Client: What surface does this nanobody cover on its target, a putative pterin-4-alpha-carbinolamine dehydratase from Pseudomonadota?

The target: MIHKLTSEERKTRLEGLPHWTAVPGRDAIQRSLRFADFNEAFGFMTRIAIKAQEMNHHPEWFNVYNRVDITLSTHDAHGLTERDILLAQFIDHVCAHTQPAA

The starting binder: QVQLVETGGGLVQPGGSLRLSCTASGFTFSDYPMNWVRQAPGKGLEWLSSISPNGGTTLYADSVKGRFTISRDNAKNTLYLQMNSLQPDDTAVYFCAKVDFIGSSTFKIYWGQGTQVTVSS

Computed backbone of the complex, before any changes:
């Protein structure tokens, strides 16, 4: 059974995710990224897709050319869970080592 | 149907080199970016490199930058990975991969059976 974060757990865990913002009206977080070109955006998405498949936990995302918008939430829990936090942390580590354009 | 076949693996000594090949069929190879991924014994999948459809743009994981080179020959439907300065930590099954992003949260990953690379003295 997947556990939805309590309000206090959410507040604490999101302090470690300063690049992520709350989605209005949803228990979800989002981050928007821009890369130098489509190949860099596609490579990033590929790297995240491989991790997501390993976790059996998939992001909601949108890609146009060099832009990738990512939203994380756990549908079965109707909100944020530990899986969302772990995937957000992985995404942040990938971004720190690739330094996408903000 | 998408088919990917990796070849060129083998046993090499530390510091050695190998060139892997991936023959693609069942899709228009030149229309798609391609990837190399590896899986070391008992570990998860590690993305290594991507190349754009025309070969003009390449990306590498930090763990292989400067040692590995991805390339493609679109006339032969073949993807390549030149691996230099191999070390024991590079021991893995190597896969080429095609990743299709189908919807906002849907993707499909195609890979072959892989080719074993073993680096040991």
């Amino acid at each position: 059974m997947i556990h939805k974060l309590t309000s206090e757990e959410r507040k604490t865990r999101l302090e470690g995710l300063p690049h992520w913002t709350a989605v209005p009206g949803r228990d979800a977080i989002q981050r928007s990224l821009r890369f130098a070109d489509f190949n860099e955006a596609f490579g990033f998405m590929t790297r995240i897709a491989i991790k997501a498949q390993e976790m059996n936990h998939h992001p909601e995302w949108f890609n146009v050319y060099n832009r990738v918008d990512i939203t994380l939430s756990t549908h079965d829990a109707h909100g944020l869970t530990e899986r969302d936090i772990l995937l957000a942390q992985f995404i942040d580590h990938v971004c720190a080592h690739t330094q996408p354009a903000a | 149907q998408v088919q990917l076949v990796e070849t060129g693996g083998g046993l090499v000594q530390p510091g050695g080199s190998l060139r892997l090949s991936c023959t693609a069929s069942g899709f228009t190879f030149s229309d798609y970016p391609m990837n190399w991924v590896r899986q070391a014994p008992g570990k998860g999948l590690e993305w290594l490199s991507s190349i754009s459809p025309n070969g003009g743009t390449t990306l590498y994981a930090d763990s292989v930058k400067g040692r590995f080179t991805i390339s493609r020959d679109n006339a032969k439907n073949t993807l390549y990975l030149q691996m230099n300065s191999l070390q024991p930590d590079d021991t893995a099954v190597y896969f080429c991969a095609k990743v299709d992003f189908i919807g906002s949260s849907t993707f499909k990953i195609y890979w072959g059976q892989g080719t074993q690379v073993t680096v040991s003295s």

Consultant: It covers a helical face and the neighbouring loop and strand, mainly target N39 through W61. Numbering is sequential along each chain, with no antibody scheme. All structures and binding outcomes here are computed predictions, not measurements.

Client: If we make binder edits S52->N and V99->Q, do we lose predicted affinity?

Consultant: Yes, predicted affinity falls, so the starting design remains the incumbent, our best so far. In it, S52 in CDR2 grazes target N39, and V99 in CDR3 rests against target T46. The variant has no reliable pose, so contacts cannot explain the loss.

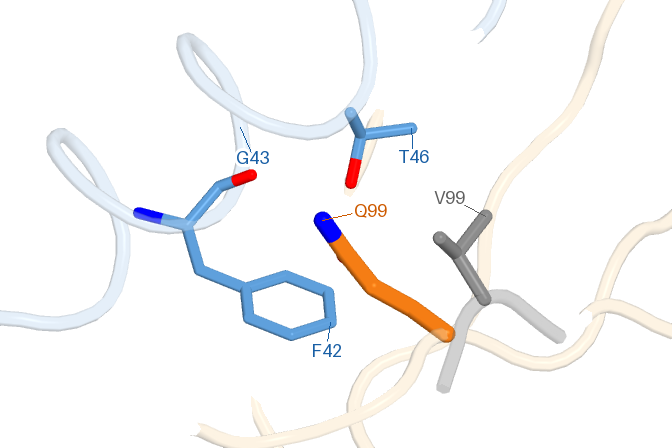
V99->Q overlaid on the earlier pose, with the old side chain gray, the new one orange, and target F42, G43 and T46 blue. Dashes in these pictures mark polar contacts in a single prediction; some don't hold up in repeat predictions, and the text doesn't count them.

Client: In the model, does I109->H tighten or loosen the complex?

Consultant: It loosens the modelled complex. I109 in CDR3 lies against target I50 and Q53. The variant's placement is uncertain, but polar histidine may suit that partly greasy patch less well.

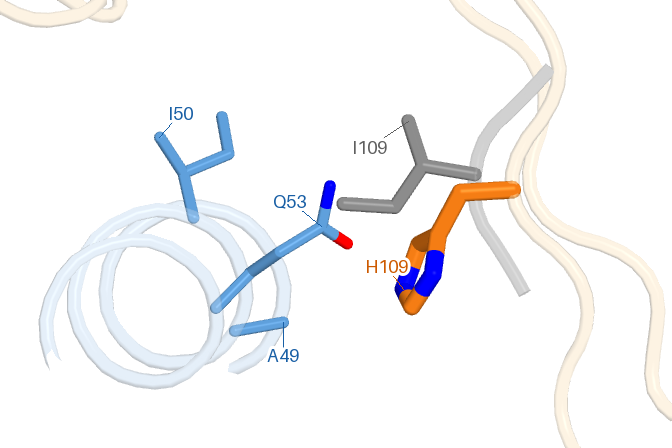
I109->H overlaid on the earlier pose, beside target A49, I50 and Q53.

Client: Is the P33->F variant predicted to bind more strongly?

Consultant: Yes, far more strongly in the prediction, and it becomes the incumbent. P33 in CDR1 meets only target F42, whereas phenylalanine also reaches target N39. The broad ring probably covers this end of the helix better, although binder L59 loses its packing against target E40.

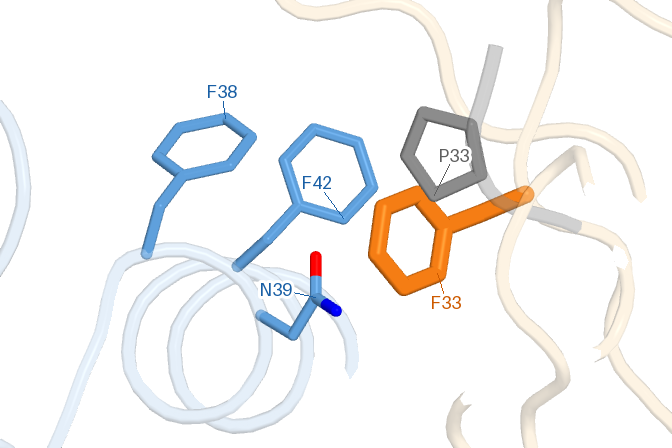
P33->F beside target F38, N39 and F42.

Client: Do F33->I and T57->P enhance predicted binding?

Consultant: No, they reduce predicted binding. I33 keeps target F42 but loses N39. In CDR2, P57 still touches target N39 but lacks threonine's hydrogen bond to it. Either loss could matter.

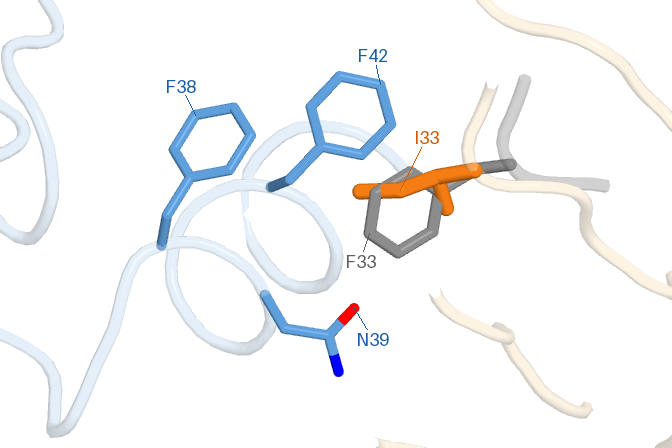
F33->I beside target F38, N39 and F42.

Client: How would you characterise the effect of F33->V?

Consultant: Very unfavourable: predicted binding suffers badly. No dependable pose emerges, but valine is presumably too short to span target N39 and F42 as the ring does.

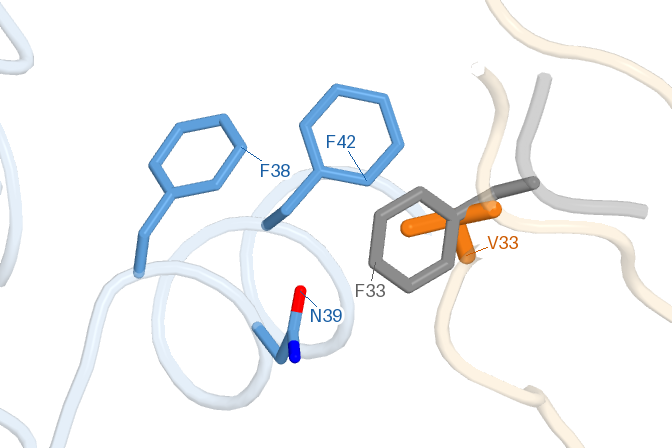
F33->V beside target F38, N39 and F42.

Client: If we make G103->R, do we lose affinity in the model?

Consultant: No, predicted affinity is about the same, and the incumbent keeps glycine. G103 in CDR3 only brushes target W61, and arginine finds no lasting partner, so its length and charge seem to go unused.

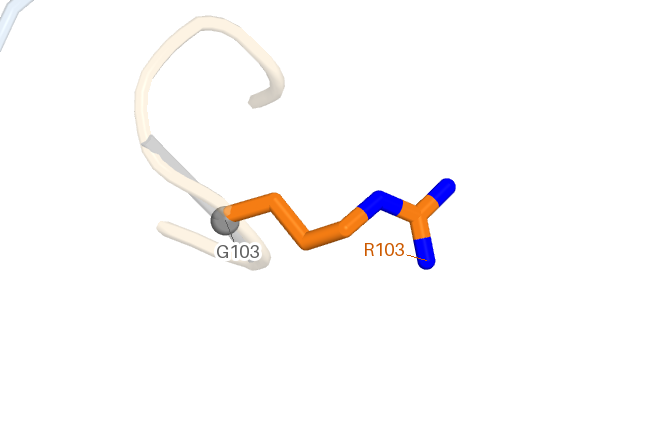
G103->R, with no target residue near enough to draw.

Client: Do Y32->H and S52->N tighten or loosen the modelled complex?

Consultant: They tighten the modelled complex, and both carry forward. Position 32 in CDR1 makes no stable target contact before or after. N52 settles against target N39, which serine only skimmed. Its longer amide side chain may help, but this step does not separate the edits.

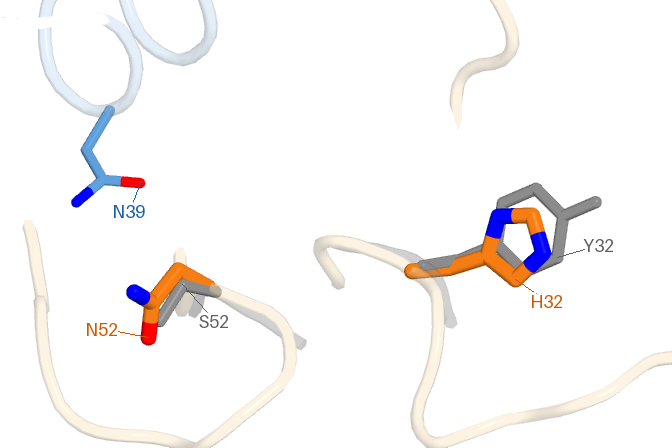
S52->N and Y32->H, with target N39.

Client: Is the variant with F33->I and T58->M predicted to bind more strongly?

Consultant: No, it is predicted to bind far more weakly. The incumbent's F33 touches target F38, N39 and F42, while isoleucine retains only F42. Position 58 in CDR2 has no consistent target contact either way, and binder L59 regains target E40. Losing the ring is the likelier cause.

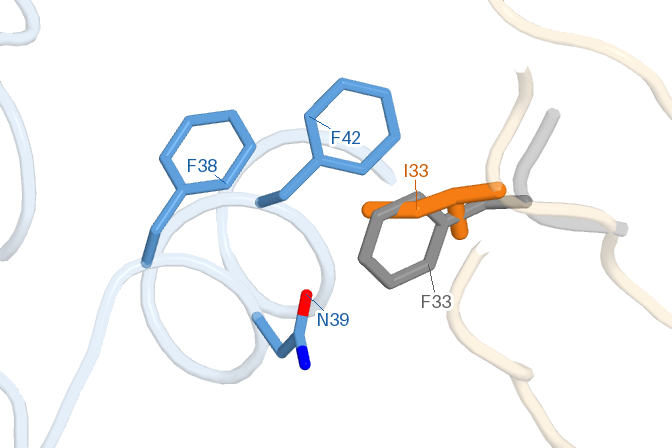
F33->I beside target F38, N39 and F42.

Client: Does N52->D enhance computed binding?

Consultant: No, it reduces computed binding. Aspartate trades packing against target N39 for a hydrogen bond to it. That bond may not repay the cost of partly shielding a charge from water.

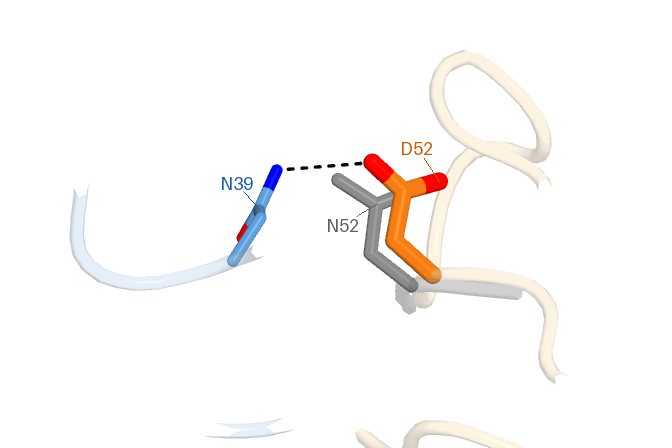
N52->D beside target N39.

Client: Characterise the effect of F33->G with I109->Y.

Consultant: Strongly unfavourable for predicted binding. Glycine removes the ring lying against target F38, N39 and F42, while tyrosine adds bulk where I109 fits against target A49, I50 and Q53. Without a trustworthy pose, a gap and crowding are only possibilities.

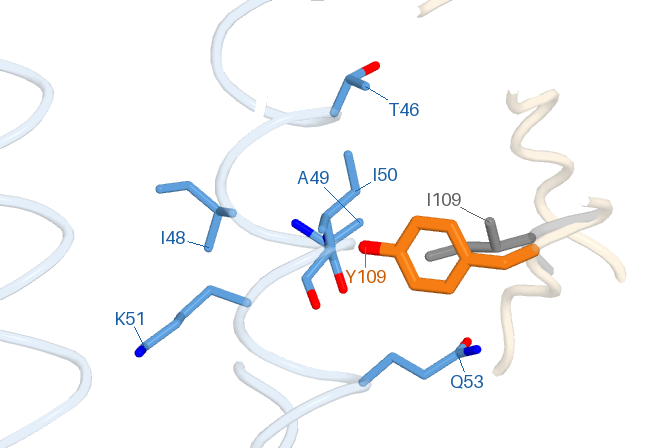
I109->Y overlaid on the earlier pose, with target residues including A49, I50 and Q53.

Client: If we make F33->V and F101->Y, do we lose predicted affinity?

Consultant: Yes, predicted affinity falls steeply. F101 in CDR3 occupies a hydrophobic patch of target F42, M45, A49 and W61, where a hydroxyl might be unwelcome. However, the variant cannot be placed reliably, and F33->V was already very damaging alone, so tyrosine's effect is unknown.

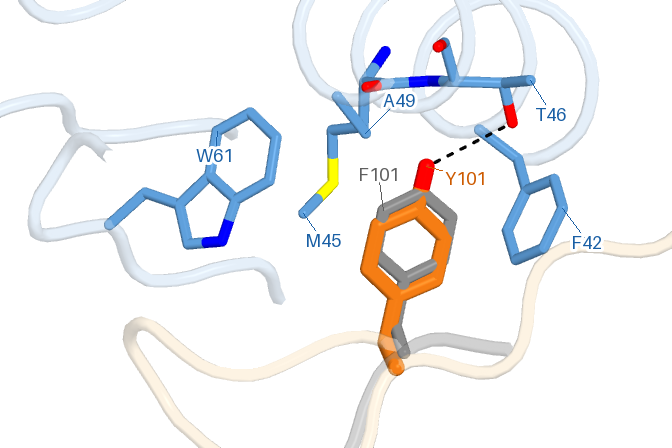
F101->Y among target F42, M45, T46, A49 and W61.

Client: In the model, do L59->I and V99->P tighten or loosen the complex?

Consultant: They loosen the modelled complex greatly. L59 in CDR2 skims target N39, E40 and G43, while isoleucine rests on G43. V99 here lightly touches target F42, T46 and A49, while proline presses against F42 and T46. These contacts do not explain the loss; proline may strain the CDR3 backbone.

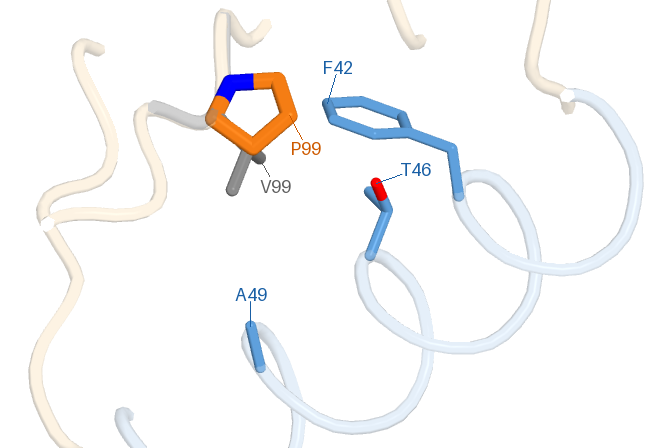
V99->P beside target F42, T46 and A49.

Client: Is the variant with I102->P and F107->W predicted to bind more strongly?

Consultant: Yes, predicted binding is stronger, and both CDR3 edits join the incumbent. W107 keeps phenylalanine's contacts with target A49, A52, H58 and W61, adds P59 and Q53, and hydrogen-bonds to Q53. Binder S105 also gains a hydrogen bond to the backbone of target W61. The larger ring, with its NH donor, plausibly suits this junction of helix and loop. Position 102 has no persistent target contact either way, though proline could help by stiffening CDR3.

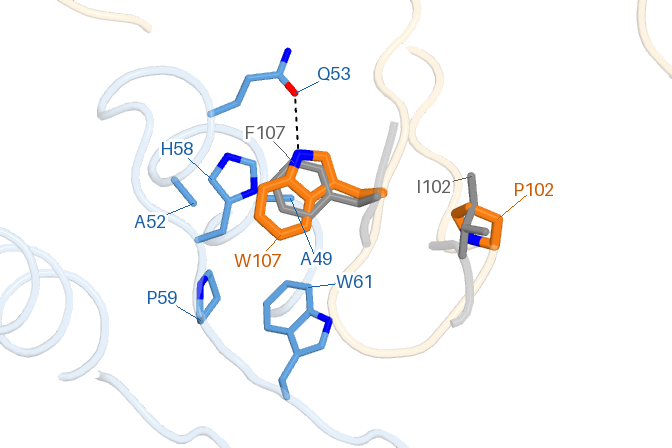
F107->W and I102->P, with target A49, A52, Q53, H58, P59 and W61.

Client: Does V99->G enhance predicted binding?

Consultant: No, it sharply reduces predicted binding. V99 sits against target T46, and the variant has no credible pose. Glycine may leave a cavity or make CDR3 too flexible.

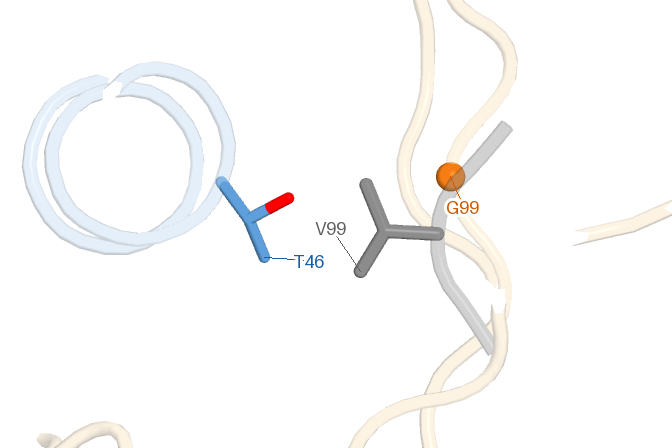
V99->G beside target T46.

Client: Characterise the effect of F33->I on its own.

Consultant: Very unfavourable: modelled binding suffers greatly. Isoleucine again keeps target F42 and loses N39. Binder S104 picks up target F62, but hydrogen bonds vanish from binder L45, S105 and W107 to target E54, W61 and Q53, respectively. This step isolates the edit, suggesting that the ring helps seat the whole binder.

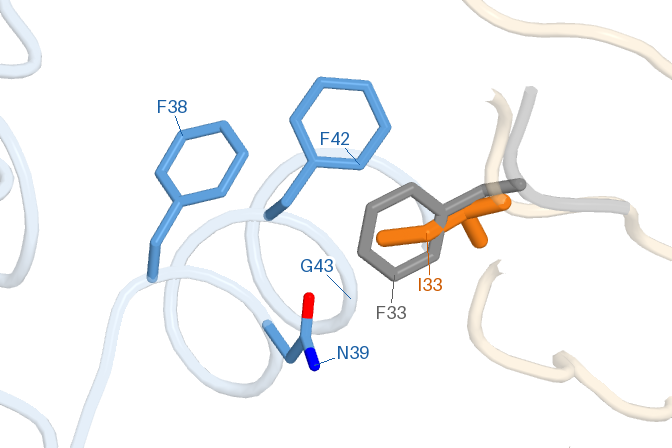
F33->I beside target F38, N39, F42 and G43.

Client: If we make T106->A and W107->H, do we lose affinity in the prediction?

Consultant: Yes, predicted affinity falls. Position 106 in CDR3 grazes target W61 with either side chain. H107 keeps target A49 and H58 and hydrogen-bonds to H58, but gives up A52, Q53, P59 and W61. The smaller ring probably covers too little, though the edits are not separated.

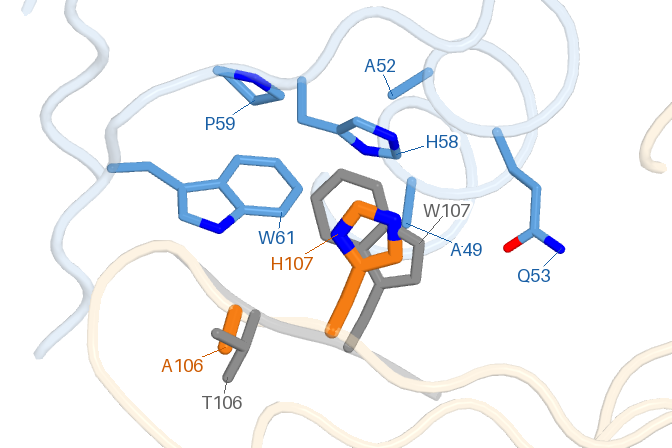
W107->H and T106->A, with target A49, A52, Q53, H58, P59 and W61.

Client: Which design is best overall?

Consultant: The incumbent carrying Y32->H, P33->F, S52->N, I102->P and F107->W. It is predicted to bind far better than the start, with a confidently modelled interface.

Its sequence: QVQLVETGGGLVQPGGSLRLSCTASGFTFSDHFMNWVRQAPGKGLEWLSSINPNGGTTLYADSVKGRFTISRDNAKNTLYLQMNSLQPDDTAVYFCAKVDFPGSSTWKIYWGQGTQVTVSS

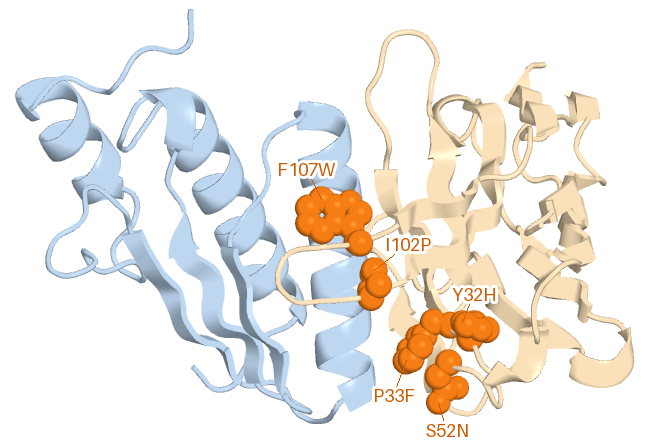
The whole final complex, with the target pale blue, the binder pale orange, and side chains that differ from the start as orange spheres.

Client: What does this target want from a binder?

Consultant: The predictions favour aromatic rings along the helix. Binder F33, the best-supported choice, covers target N39 and F42. Binder F101 fills the patch around target M45 and W61, and binder W107 bridges from target A49 and Q53 to the loop and strand.

They also favour branched aliphatic side chains, with binder V99 on target T46 and binder I109 on target I50, which framework L45, W47 and W111 also contact. Neutral polar binder residues N52 and T57 suit target N39. Binder D62 hydrogen-bonds to target H97, though no step tests the framework contacts.

The predictions argue against smaller, non-aromatic residues at binder position 33, aspartate at 52, glycine at 99 and histidine at 109. Paired edits also cast doubt on glutamine or proline at 99 and histidine at 107.